A phenylalanine sits on a loop of archaeal Cas2, a CRISPR-associated endoribonuclease, a few residues past a tryptophan-bearing strand and an arginine-rich helix. This surface is the target for an antibody Fv.

Target sequence: MRLAITYDVSDDGNRRQVYQTLQRYGAWRQFSVFEVDITKAERVELENELEAKIEPNDGDRVRIYRLCKACQDKTTNLGMEPPDEQSNVL

Starting heavy and light chains: VH: EVQLVQSGAEVKKPGASVKVSCKASGYTFTDYYMHWVRQAPGQGLEWIGGIVPRIGQRIYRRKFQGRVTMTADTSTSTVYMELSSLRSEDTAVYYCARQDYHNLLYWGQGTLVTVSS VL: DVQVTQSPSSLSASVGDRVTITCRSSQSLQDKDGENFLSWYLHKPGKAPQLLIYEASNRASGVPDRFSGSGSGTDFTLTISSLQPEDFATYYCMQGIQTPLTFGQGTKVEIK

Modelled complex:
Amino acid sequence: MRLAITYDVSDDGNRRQVYQTLQRYGAWRQFSVFEVDITKAERVELENELEAKIEPNDGDRVRIYRLCKACQDKTTNLGMEPPDEQSNVL
Amino acid sequence: EVQLVQSGAEVKKPGASVKVSCKASGYTFTDYYMHWVRQAPGQGLEWIGGIVPRIGQRIYRRKFQGRVTMTADTSTSTVYMELSSLRSEDTAVYYCARQDYHNLLYWGQGTLVTVSS
Amino acid sequence: DVQVTQSPSSLSASVGDRVTITCRSSQSLQDKDGENFLSWYLHKPGKAPQLLIYEASNRASGVPDRFSGSGSGTDFTLTISSLQPEDFATYYCMQGIQTPLTFGQGTKVEIK
Repeated sequence: MRLAITYDVSDDGNRRQVYQTLQRYGAWRQFSVFEVDITKAERVELENELEAKIEPNDGDRVRIYRLCKACQDKTTNLGMEPPDEQSNVL
Repeated sequence: EVQLVQSGAEVKKPGASVKVSCKASGYTFTDYYMHWVRQAPGQGLEWIGGIVPRIGQRIYRRKFQGRVTMTADTSTSTVYMELSSLRSEDTAVYYCARQDYHNLLYWGQGTLVTVSS
Repeated sequence: DVQVTQSPSSLSASVGDRVTITCRSSQSLQDKDGENFLSWYLHKPGKAPQLLIYEASNRASGVPDRFSGSGSGTDFTLTISSLQPEDFATYYCMQGIQTPLTFGQGTKVEIK
């Protein structure tokens, strides 16, 4: 499934840990935004890892948007071209 | 200690392909993006693209789209960059570099690729 | 694409000189948390590039105190307070805010 993941984490160390976690699952797109294409099992693992690295009492937030295939194809990019270049998954 | 060790220098003719390897050690290979950067003679550093080793997702600079393929072999902790339809202007030193946060902290030693008629 | 431009393209200096190199970005490299995604690299022929400064002002591990970085947003500076013989090299800034990652054209520091 394709997900767009946004985060707002105030502590610099925790923010780097959130980045490091998301880096394993997909490409960084822009500040505090990742897009990933993962299985349901991988999503559960990712959510558990992210929960362990944020402090909600400090105002930390993570939002996960599931993108349907048709909805993703209708995404508009202003400014930079999207990084969805042709690639062979090996 | 983090190390990135690249394959040796290559001499190619125009129109050929080259495949450069970058073997990683000293860290969890699947935890970090890997990038490829080149420097042609008398030129600056130029980013070619990057790969997410865990899943094989790639991002290429537009000018290389259609000529470059990046792959990762998690069993050997190795990334590869293949550049096809070589031209004389592709003569350069090619580096792999591991991304740490928003920076390129660890670099391979470089691989000279010479394209000559 | 984000463009970064260095000044000067080259300079001649003596051991002990203070050297200043500037980097200007076509758009802000500062995020909402005040981090600036600009890094500085040292590159010698036949060697891999070496990270000197990350997030505009932080020295990478093992980098001598004579190297310092400053600036924010679009304007950044690398300063070498007292040039040493091993500092004759080409210096690059890089923006890490978005892909494609882009480097300045480089500043060659030569012995006078």

Every structure and every effect on binding here is a computed estimate, plausible perhaps, but not a measurement. Residues are numbered sequentially along each chain rather than by an antibody scheme, and the binder's are marked heavy or light. Each trial makes a swap in the reference, the best design so far.

Heavy Y32, in CDR-H1, rests against Q20 on the target's helix. Is heavy Y32L a help, a hindrance, or neither for binding?

A hindrance, by prediction, so the starting design remains the reference. The variant cannot be placed reliably on the target, leaving its contacts unknown. Leucine may be a poor substitute for a flat ring lying against the glutamine.

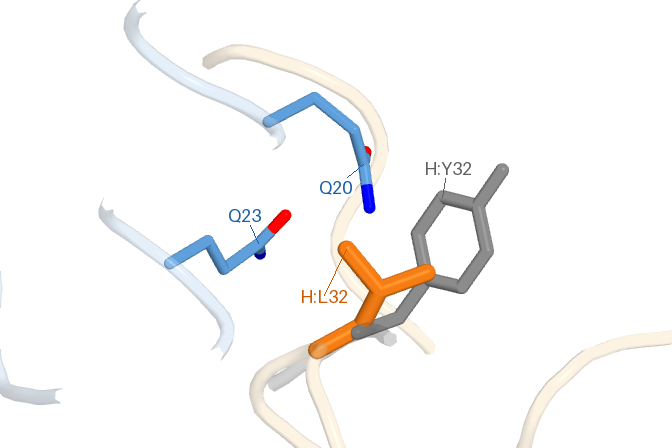
Heavy Y32L laid onto the reference pose near target Q20 and Q23, with the old side chain gray, the new one orange and target residues blue. Here and below, any dashes link polar atoms that lie close in one sampled model; the description keeps to bonds found in a majority of the models.

Heavy T30, also in CDR-H1, only grazes target R24. Does heavy T30N impair binding?

No; predicted binding is left intact, and the reference stands. Asparagine grazes the same arginine, so this position is probably too peripheral for an exchange of small polar residues to matter.

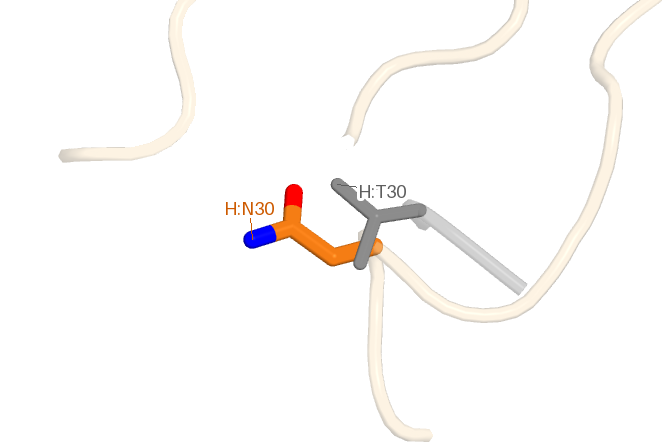
Heavy T30N, with no target residue near enough to be drawn.

Heavy R58, in CDR-H2, lies against target N88 and hydrogen-bonds to its backbone. Is binding lower or higher after heavy R58M?

Neither; it is computed to be essentially the same, and the swap is not kept. Methionine lies along target Q86, S87 and N88, with a hydrogen bond between its backbone and that of Q86. The new contacts seem to balance the lost bond.

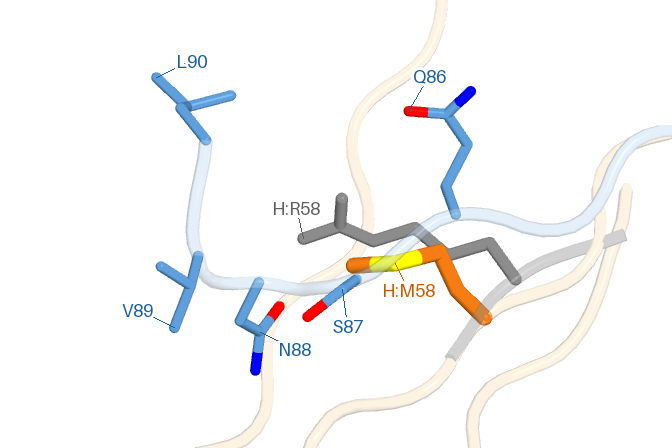
Heavy R58M beside target Q86, S87, N88, V89 and L90.

Light Q98, in CDR-L3, brushes target W28 and M80. How would you describe the impact of light Q98Y on binding?

Negligible, the prediction suggests, so glutamine stays. Tyrosine only just reaches target F31, and heavy I59 loses contact with target P83. An extra ring apparently offers little when it hardly meets the target.

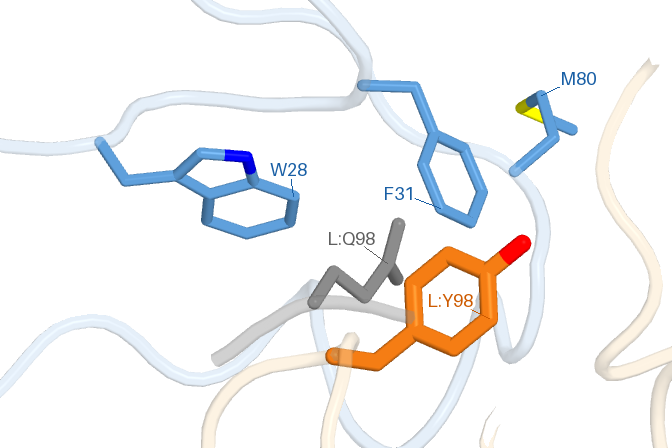
Light Q98Y with target W28, F31 and M80.

Light F37, in CDR-L1, sits against target F31, the loop phenylalanine. Does light F37D retain, exceed, or fall short of the reference's binding?

It is predicted to fall short and is dropped. No dependable pose emerges, but a short, charged carboxylate is presumably a poor partner for a nonpolar ring.

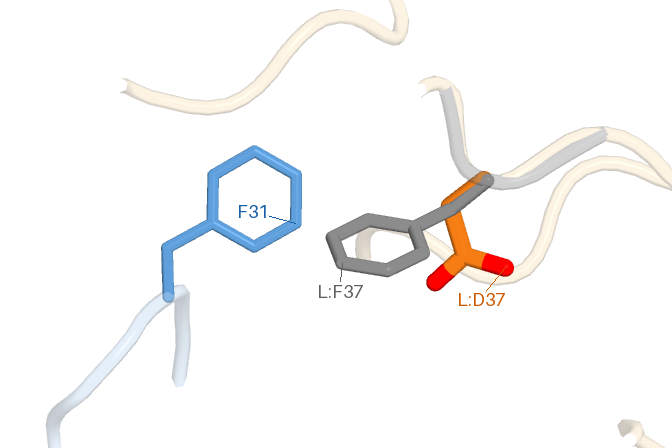
Light F37D laid onto the reference pose beside target F31.

Heavy Y101, in CDR-H3, leans on R16 and Y19 of the target's helix. After heavy Y101E, does the binder attach better than before?

No, it is expected to attach less well, and tyrosine stays. The variant's placement is uncertain. Glutamate could in principle pair with target R16, but that prospect seems not to repay the loss of a broad ring against the helix.

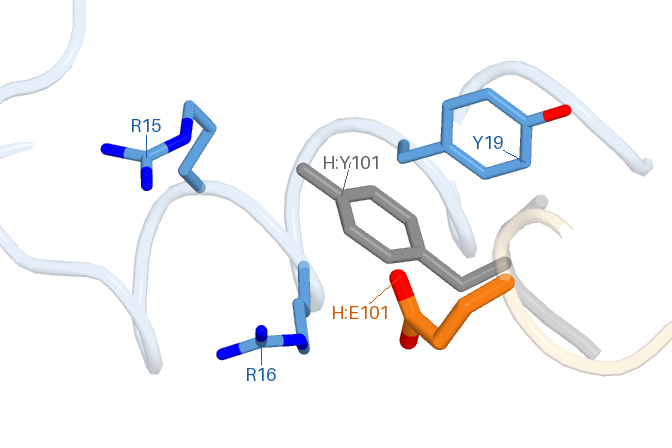
Heavy Y101E laid onto the reference pose near target R15, R16 and Y19.

Light F37L puts leucine in place of the ring that meets target F31. What is your verdict: a help, a hindrance, or neither?

A predicted hindrance, again without a trustworthy pose, and the reference is unchanged. Since leucine and aspartate both lose here, hydrophobicity alone appears insufficient. The size or flat aromatic face of phenylalanine probably matters.

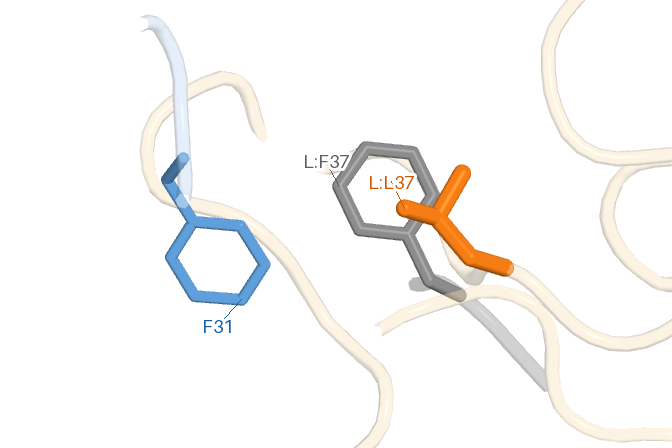
Light F37L beside target F31.

Light D33, in CDR-L1, lies against target R15 and forms a salt bridge with it. Does light D33Y impair binding?

No, it improves predicted binding, and the variant becomes the reference. Tyrosine gives up the salt bridge but packs against target V9 and R15, hydrogen-bonding to target D8 and the backbone of V9. Elsewhere, heavy R54 gains a salt bridge with target E42 and no longer sits close to the like charge of target R24. An exposed salt bridge often contributes little, and a longer side chain offering both a ring and a hydroxyl plausibly makes better use of this patch.

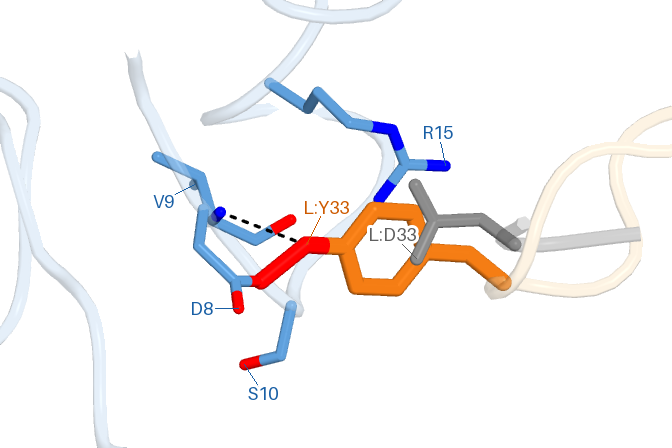
Light D33Y among target D8, V9, S10 and R15.

Heavy Q99, in CDR-H3, hydrogen-bonds to target Y19. Is binding lower or higher after heavy Q99N?

Higher, as computed, and the swap is carried forward. Asparagine bonds to both Y19 and Q23 of the target, and the pose shifts. Heavy V52 gains packing with target G26, heavy I55 with target Y25, and heavy R54 forms a salt bridge with target E45. Heavy Y33 meanwhile loses its packing against target Q23 and its hydrogen bonds to the backbone of target G26 and W28. The shorter amide may seat the helix more comfortably, though with so much moving, no single contact can take the credit.

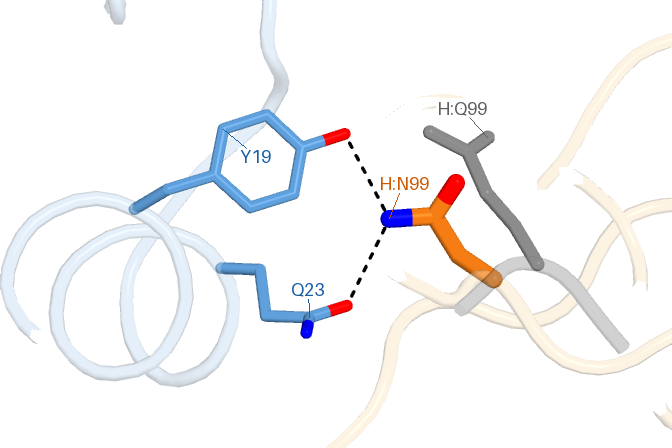
Heavy Q99N with target Y19 and Q23.

Heavy Y101K replaces the ring beside target R16 and Y19 with lysine. How would you describe its impact on binding?

Strongly negative, by prediction, and the swap is discarded. There is no reliable pose to inspect. Both charges have now fared worse than tyrosine, which points to the lost ring, and lysine may add repulsion from target R15 and R16.

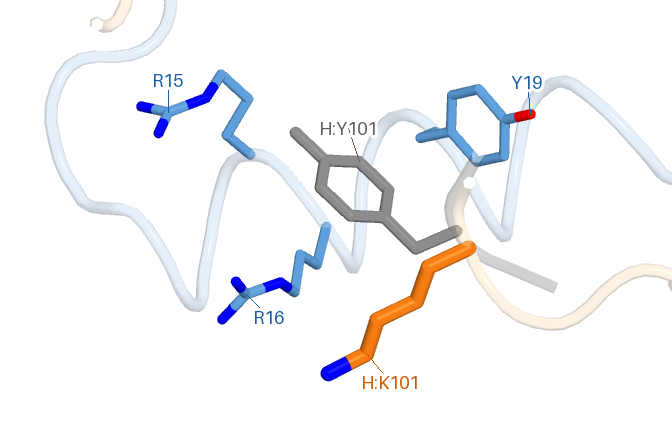
Heavy Y101K laid onto the reference pose near target R15, R16 and Y19.

Heavy Y33, in CDR-H1, now touches target A27 and uses its own backbone to hydrogen-bond to target Q23. Does heavy Y33I retain, exceed, or fall short of the reference's binding?

It is predicted to exceed it and becomes the new reference. Isoleucine keeps the backbone bond and nestles against target Q23, A27 and W28. That tryptophan also gains packing from heavy N99 and a hydrogen bond with the backbone of light I97. In the shifted pose, a compact branched side chain probably fits better than tyrosine, letting both chains close around the tryptophan.

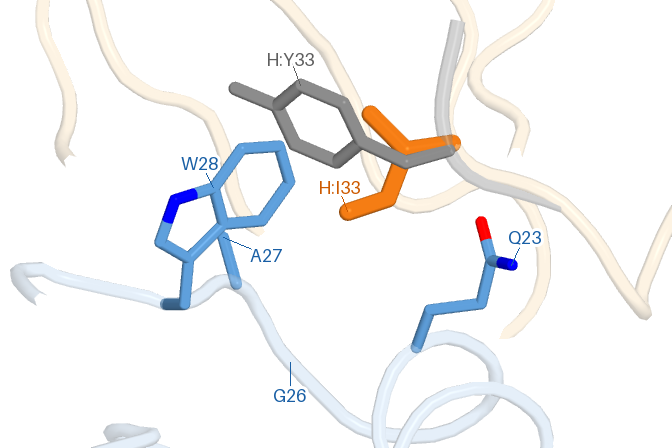
Heavy Y33I among target Q23, G26, A27 and W28.

Light D31, in CDR-L1, is in contact with target F31. Could you say whether the binder attaches better after light D31T?

Yes, it is modelled as attaching better, and the swap joins the reference. Threonine meets the same ring. Further off, light D1 gains a hydrogen bond to the backbone of target E81, while light E35 loses its salt bridge with target R16. These contacts do not clearly explain the gain, but a neutral residue with a methyl group may suit phenylalanine better than a carboxylate does.

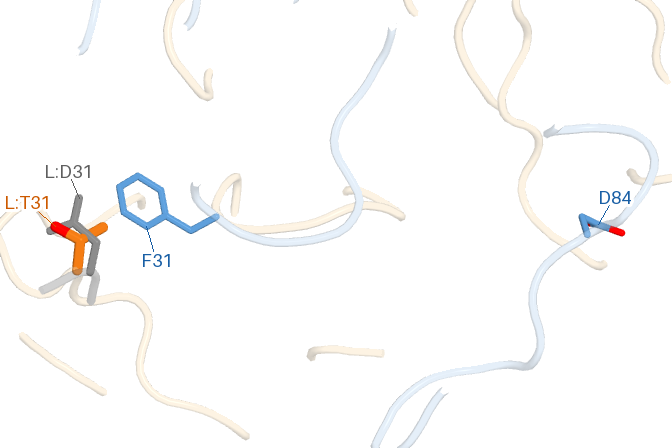
Light D31T with target F31 and D84.

Heavy N99 hydrogen-bonds to target Y19 and Q23 and touches target W28. Is heavy N99M a help, a hindrance, or neither?

A large hindrance, according to the prediction, so asparagine stays. Methionine still touches the tryptophan but makes neither hydrogen bond. Light T99 gains a bond to the backbone of target R29, yet heavy I33, V52 and Q65 lose packing with target W28, Y25 and D84, respectively. Taken with the glutamine result, this suggests a position that needs a side chain both short and polar.

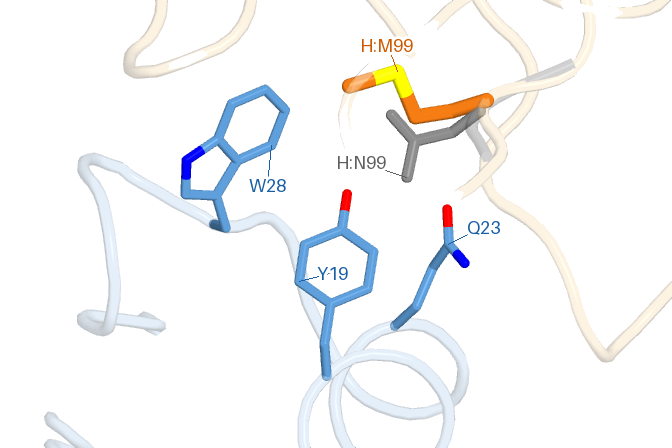
Heavy N99M with target Y19, Q23 and W28.

Heavy R54, in CDR-H2, lies against target R24 and Y25, close to the former's positive charge, and forms a salt bridge with target E45. Does heavy R54H impair binding?

No; computed binding is about the same, and the reference keeps arginine. Histidine preserves the packing and hydrogen-bonds to target R24. The salt bridge goes, as does the bond from light D1 to the backbone of target E81. The new bond and relief from repulsion may offset those losses.

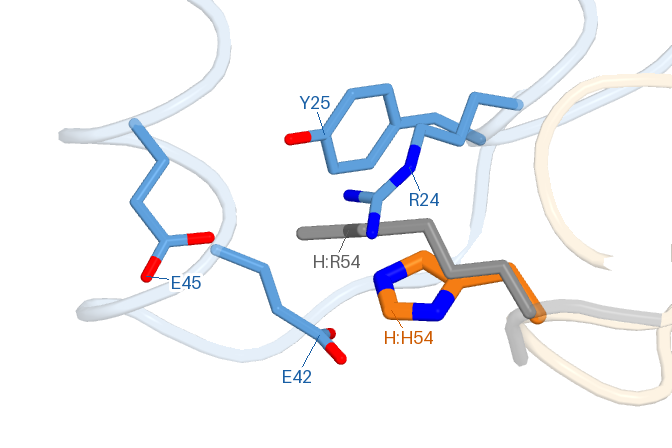
Heavy R54H with target R24, Y25, E42 and E45.

Light T99, in CDR-L3, touches target W28 and hydrogen-bonds to its backbone, while its own backbone pairs with that of target R29. Is binding lower or higher after light T99F?

Lower, by prediction, so threonine stays. Phenylalanine rests on target A27 and W28, but the hydrogen bonds to the strand disappear, along with the bond from light D1 to target E81. The ring lacks a hydroxyl, and its bulk probably holds the backbones apart.

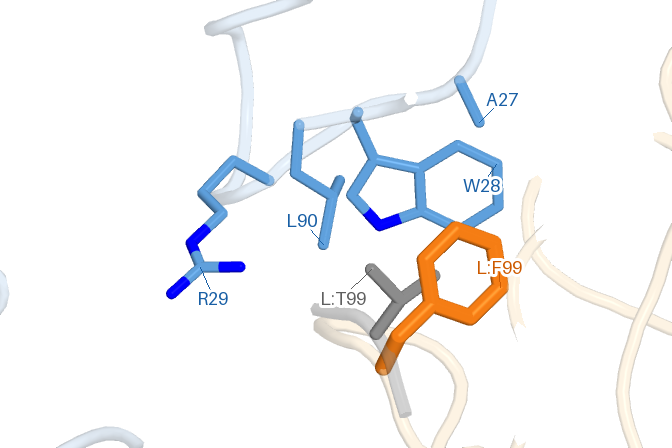
Light T99F with target A27, W28, R29 and L90.

The best design overall carries heavy Y33I+Q99N and light D31T+D33Y. It is predicted to bind far better than the start, with a confidently modelled interface.

Its sequences: VH: EVQLVQSGAEVKKPGASVKVSCKASGYTFTDYIMHWVRQAPGQGLEWIGGIVPRIGQRIYRRKFQGRVTMTADTSTSTVYMELSSLRSEDTAVYYCARNDYHNLLYWGQGTLVTVSS VL: DVQVTQSPSSLSASVGDRVTITCRSSQSLQTKYGENFLSWYLHKPGKAPQLLIYEASNRASGVPDRFSGSGSGTDFTLTISSLQPEDFATYYCMQGIQTPLTFGQGTKVEIK

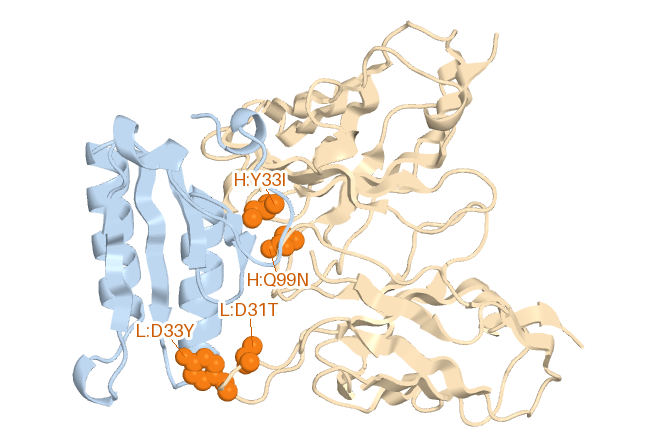
The whole final complex, with the target pale blue, the binder pale orange and the side chains that differ from the start as orange spheres.

Around target F31, the predictions favor an aromatic ring at light 37 and neutral threonine over aspartate at light 31. Nearby, they favor tyrosine at light 33, reaching target D8, V9 and R15. Along the helix, they favor tyrosine at heavy 101 against target R16 and Y19, and a short amide at heavy 99 bonding to target Y19 and Q23. At target W28, they favor a compact hydrophobic residue at heavy 33 and a small hydroxyl-bearing one at light 99 that can pair with the strand. Heavy 30, 54 and 58 and light 98 appear tolerant, at least of the swaps tried.

The changes to avoid, on these predictions, are either charge at heavy 101, removal of the ring at light 37, and hydrophobic bulk in place of the hydrogen-bonding side chain at position 99 of either chain.